User: The target is a cyclic diguanosine monophosphate-binding protein from Ferrimonas: MDERRHFTRVQFIAPAQIDIDNKRISSRVWDISLHGILLAMPEEFTPTMGQSLKLTIPLSDDVDIQMQAEVQRINAISLGLVWHNIDVESLIHLRRLVELHSPHSLNKELEELWQEM

The starting nanobody is: QVQLQESGGGLVQPGGSLRLSCAASGFTFSLSILSWVRQAPGEGREWVSGILVPQDITDYADSVKGRFTIARDNVKNTLYLLMDSLKSDDTAVYYCAKIRDLFSNSTFKPKVSWGQGTQVTVSS

Folding the sequences together gives this model.
């Protein structure tokens, strides 16, 4: 268990898809960071510590985050993952996703957007 | 296909309260910028309130600050407008709008998607 790396975790509630052993399993993201993902425990899945899986997190109709992730924590209601392989496009989206959910003021940008109304 | 359906409008006396709802589908609600806009008879559309859904950052027109509250429910994909201390000047059709998706491969400025509106009438 690696306790030395600290990545800001943000609450992000969204659907996710797990692909493992030719199965596709639905779950939900509960929180996320630049390296770690917390999922709700899927109903049809018995995870094993260190198990590798493919995770897809849809962000819109044409944008998703895809990664290969490893099981790092298991409890009765949640599954903790860290990725070990992620392409550049997905990492860019993950970075932006975390920034959008971090404490940060966008008030001036939003004011300009509202004026277009 | 983006769908926005407002409800909760009606007739209310001055000083009264209403809660408007906007059921949303066809886009990623939790990763969007949404707004309430109203239109009184014979007038143009007036922005009322907006929200950056992921950060729950909200803003209001000066005319409604302190009286109206925008809120969202990411599980039910529903946007709310809680209206208190209603005045006759608040009489309008209220529209829910999706201003933009926060993630898109498109380079074009996205079109605003509008609901069909719900009538709010403040009259004694």

Where does it sit?

Reply: All structures and binding effects here are computed, not measured. Numbering is sequential along each chain. The binder's L31 and F103 meet a largely hydrophobic patch around target L59 and L97, while its I33, W47 and I99 cover the target's end, around L113, W114 and M117. This design is the first reference.

User: Give a verdict on I to W at position 99 with R to L at position 100: tighter, looser, or same binding?

Reply: Predicted looser. In CDR3, I99 rests against target L113 and M117, and R100 grazes L113. The variant has no reliable pose, and the mutations' effects cannot be separated.

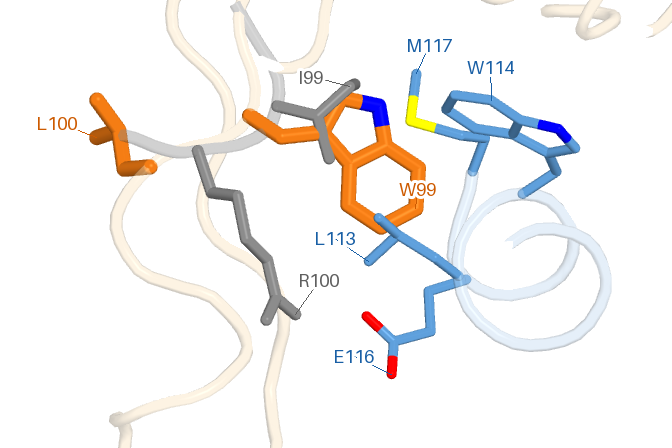
Binder W99 and L100 overlaid near target L113 and M117, with old side chains gray, new ones orange and target residues blue. Throughout, dashed lines are the polar contacts of just the one model drawn; the text goes by what most predictions agree on, which may be fewer bonds.

User: Would I to W at position 33 with F to Y at position 103 disrupt binding?

Reply: Yes, predicted binding is disrupted. Binder I33 contacts target L113 and W114, while F103 nestles among target L59, V63, H93, R96, L97 and L100. Either larger replacement might crowd its site, but no dependable pose shows this.

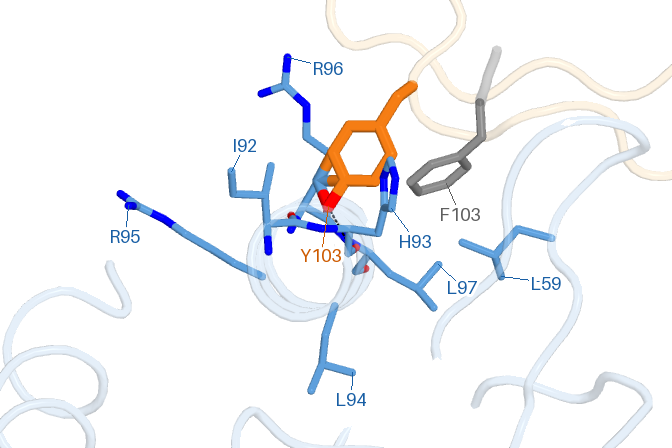
F to Y at position 103, with target L59, H93 and L97.

User: Good or bad for binding: T to V at position 28 with I to V at position 57?

Reply: Good, by prediction, and this becomes the reference. V28 lacks threonine's hydrogen bond to the target L59 backbone but still leans on that residue. Position 57 gives up target L110 and only brushes N107 and W114. Elsewhere, binder Q55 gains a hydrogen bond to target S105, and binder N74 reaches target I13. Neither mutation earns the credit alone.

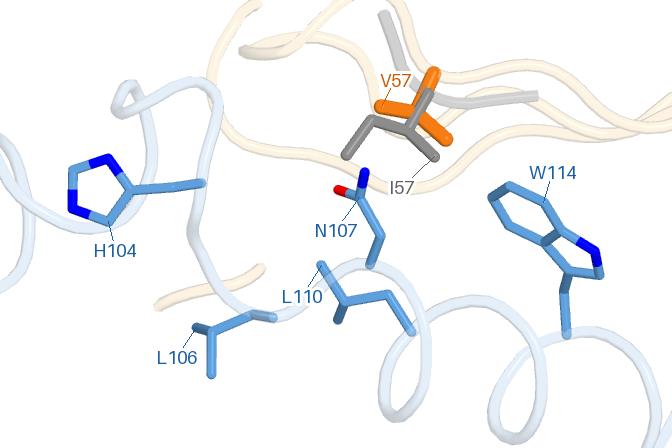
I to V at position 57, with target N107, L110 and W114.

User: Tighter, looser, or the same with L to N at position 52?

Reply: Predicted far looser. L52, in CDR2, lies against target L110. A polar amide may weaken that hydrophobic contact in this reference, though the variant cannot be placed reliably.

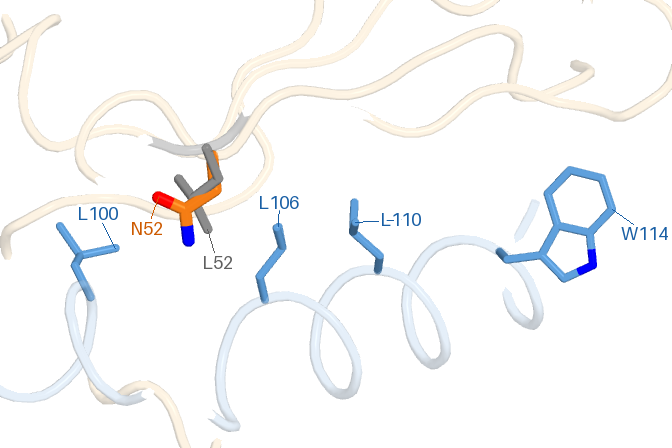
L to N at position 52, with target L106, L110 and W114.

User: Would I to F at position 99 with L to W at position 102 disrupt binding?

Reply: Yes, severely, in the prediction. Binder I99 touches target M117, while L102 touches target L100 and hydrogen-bonds through its backbone to R96. The aromatic rings may be too bulky, but there is no trustworthy pose to check.

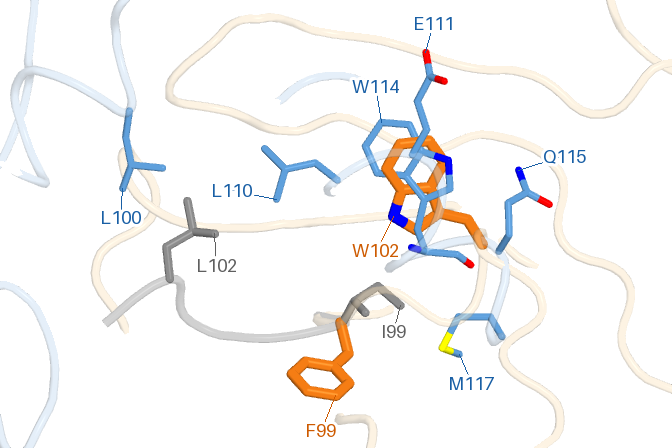
Binder F99 and W102 overlaid near target L100, W114 and M117.

User: Good or bad: L to V at position 102?

Reply: Predicted good, so V102 joins the reference. It keeps both the backbone bond to target R96 and the contact with L100. Binder L52 gains target L106, and binder P54 gains target L100 as F103 loses it. The shorter side chain may let neighboring loops settle differently.

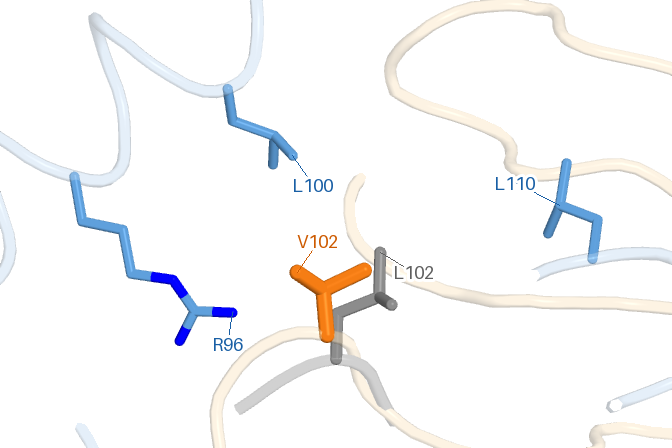
L to V at position 102, with target R96 and L100.

User: What is the verdict on I to W at position 99 alone?

Reply: Much looser, as computed. Isoleucine contacts target M117, whereas tryptophan leaves no convincing pose. This mutation is harmful by itself, suggesting limited room for a large ring.

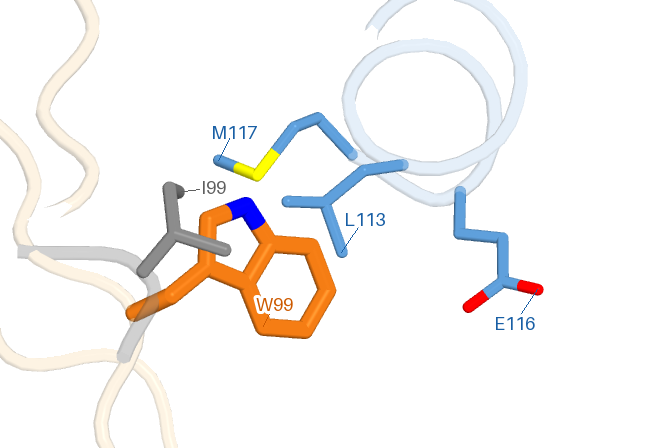
Binder W99 overlaid near target L113, E116 and M117.

User: Would I to V at position 51 with F to L at position 103 disrupt binding?

Reply: Yes, modelled binding falls sharply, leaving the pose uncertain. Binder I51 only skims target W114, whereas F103 fills the pocket around target L59, V63 and H93. Losing the ring is the likelier cause, though it is not isolated here.

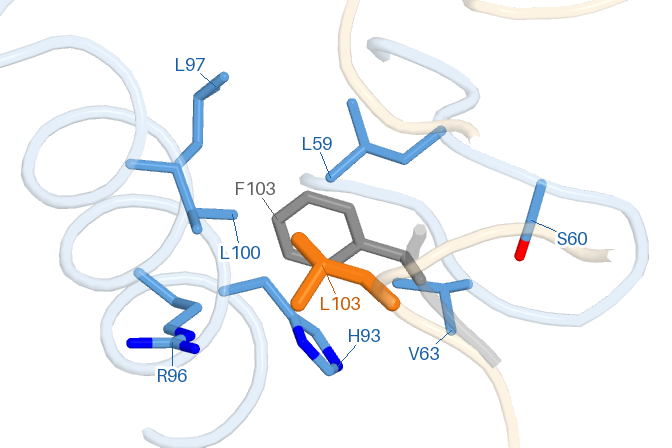
F to L at position 103, with target L59, V63 and H93.

User: Good or bad: L to N at position 52 with Q to G at position 55?

Reply: Predicted bad. N52 keeps target L110 but loses L106. Glycine gives up Q55's hydrogen bonds to the target backbone at L100 and S102, and its packing against L100 and L106. Contacts form elsewhere with target H101 and H104, while some with I13, R28 and S60 disappear.

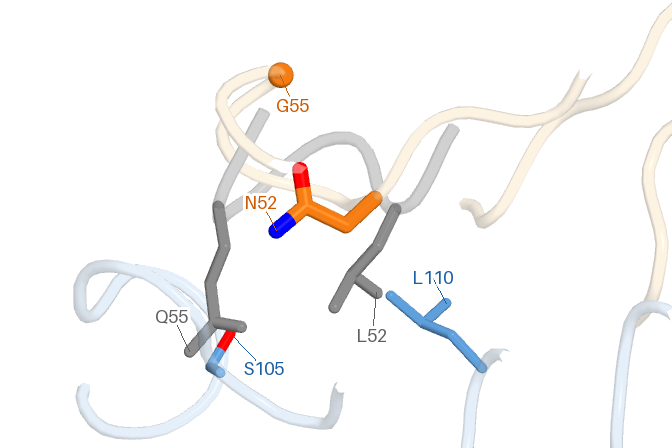
Overlay of L to N at position 52 and Q to G at position 55, with target S105 and L110.

User: Tighter, looser, or the same with S to N at position 30?

Reply: Far looser, by prediction. S30, in CDR1, hydrogen-bonds to the backbone of target I13. The longer asparagine may not fit that geometry, although its placement is unresolved.

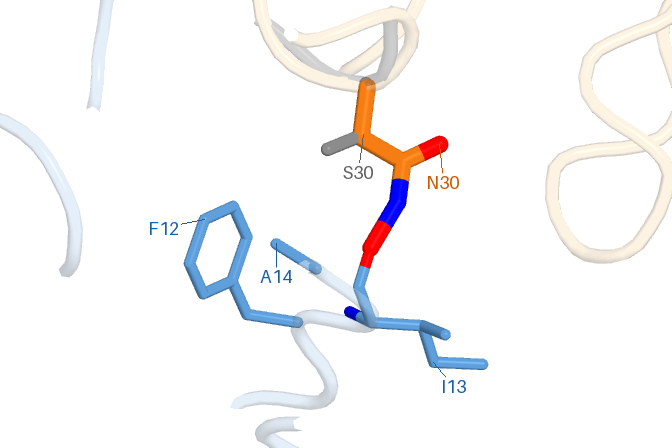
S to N at position 30, with target F12, I13 and A14.

User: Would L to N at position 52, alone on the current reference, disrupt binding?

Reply: No, it greatly enhances predicted binding and is carried forward. Position 52 trades target L106 and L110 for W114. Binder V37 gains target M117 as I99 loses it, and binder F103 regains target L100 as P54 loses it.

The earlier design with this single mutation differs only in having L102, so the benefit appears to depend on V102, for reasons the contacts leave unclear. The design pairing it with G55 differs only at 55, which argues for keeping glutamine.

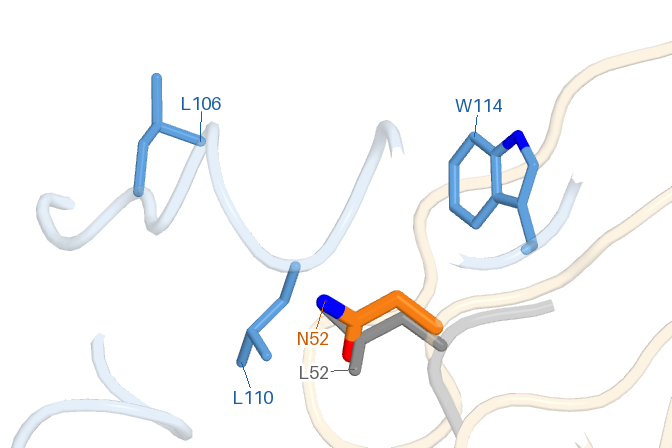
L to N at position 52, with target L106, L110 and W114.

User: Good or bad: S to R at position 30 with I to W at position 33?

Reply: Very bad, as modelled. Binder S30 bonds to the target I13 backbone, and I33 sits against target L110 and W114. Both replacements are much larger and may crowd CDR1, but no credible pose emerges.

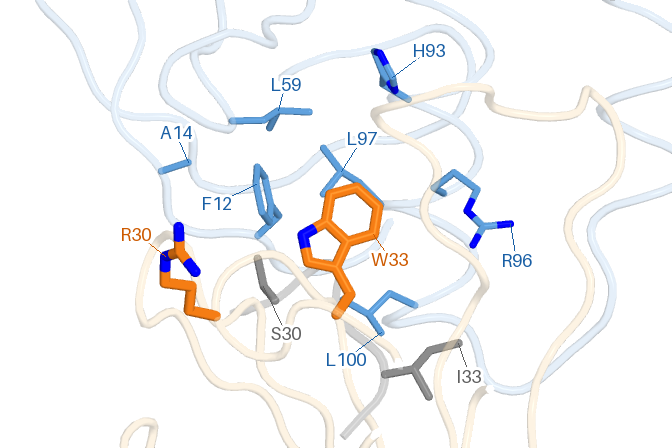
S to R at position 30 and I to W at position 33, with target F12, L59 and L97.

User: Give a verdict on V to A at position 28 with G to F at position 50.

Reply: Predicted much looser, with no settled pose. Alanine offers less surface than V28 to target L59, while phenylalanine adds a ring where G50 just grazes target W114. Either could be responsible.

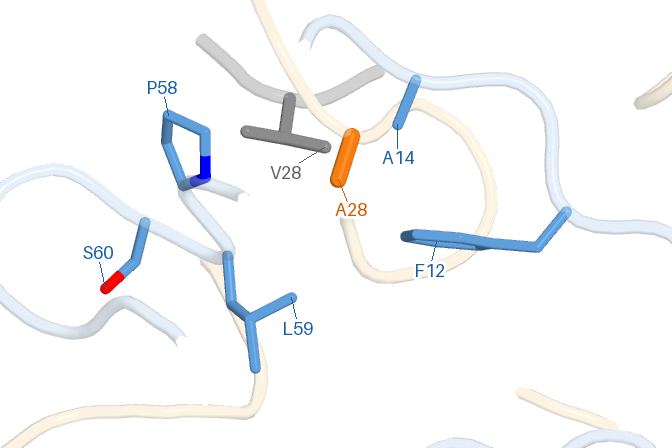
V to A at position 28, with target P58, L59 and S60.

User: Would L to W at position 31 with F to Q at position 103 disrupt binding?

Reply: Yes, a large loss is expected. Binder L31 and F103 share target L59 and L97, and L31 also reaches F12. Extra bulk or a polar amide could spoil this hydrophobic cluster; the new contacts cannot be assigned.

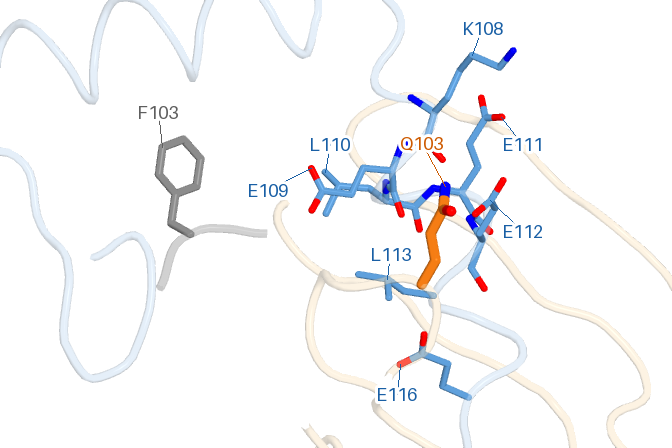
Overlay of F to Q at position 103, with target L110, L113 and E116.

User: Good or bad: F to I at position 103?

Reply: Predicted very bad. Isoleucine keeps the backbone bond to target S60 and most pocket contacts, but loses H93. Gains elsewhere with target L110, Q115 and M117 do not compensate. The pocket seems to need phenylalanine's reach and flat shape as well as its hydrophobicity.

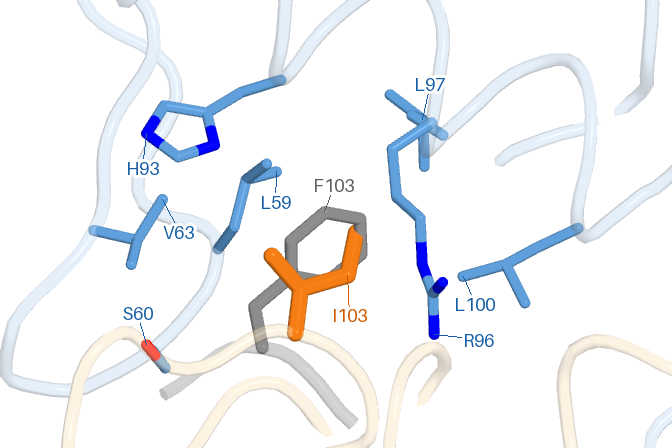
F to I at position 103, with target L59, H93 and L97.

User: Tighter, looser, or the same with N to W at position 52?

Reply: Far looser, as computed. Tryptophan leaves target W114 for L100, L106 and L110, and binder I99 regains target M117. Touching more hydrophobic residues is apparently no substitute for the arrangement asparagine allows in this reference.

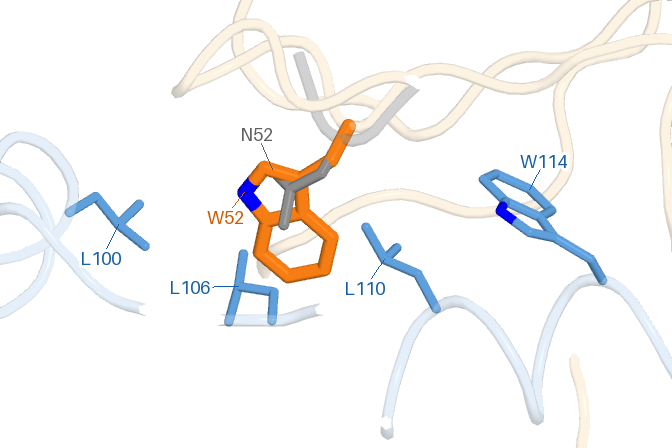
N to W at position 52, with target L100, L106, L110 and W114.

User: Which design is best overall?

Reply: The one carrying V28, N52, V57 and V102: QVQLQESGGGLVQPGGSLRLSCAASGFVFSLSILSWVRQAPGEGREWVSGINVPQDVTDYADSVKGRFTIARDNVKNTLYLLMDSLKSDDTAVYYCAKIRDVFSNSTFKPKVSWGQGTQVTVSS

Its predicted binding is far better than the start's, with moderate confidence in the interface.

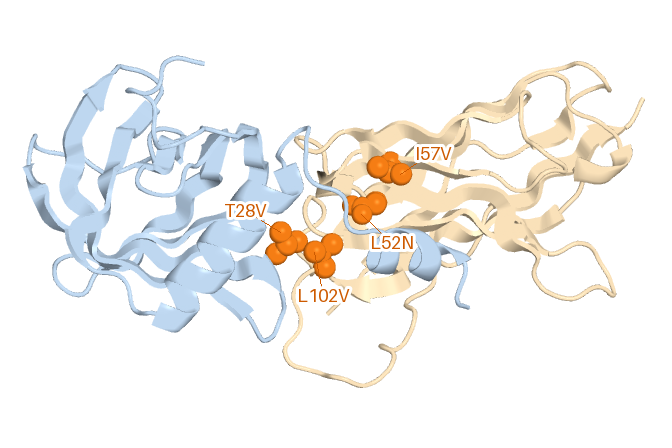
The final complex, with the target pale blue, the binder pale orange and mutated side chains as orange spheres.

User: What does this target want from a binder?

Reply: The predictions favor covering two largely hydrophobic patches. Around target L59 and L97, they favor phenylalanine at binder position 103, supported by aliphatic V28 and L31. Around target W114 and M117, they favor binder W47 and moderately sized I33 and I99, plus asparagine at 52 provided position 102 is valine.

They also favor keeping binder Q55 against target L100 and the small S30 for its hydrogen bond to target I13. Binder N105 hydrogen-bonds to target D62, though no mutation tests it.

They disfavor tryptophan at 52 or 99, asparagine at 30 and isoleucine at 103. Every design introducing an aromatic residue fares worse, although many carry a second mutation, so close fit appears to matter more than added bulk.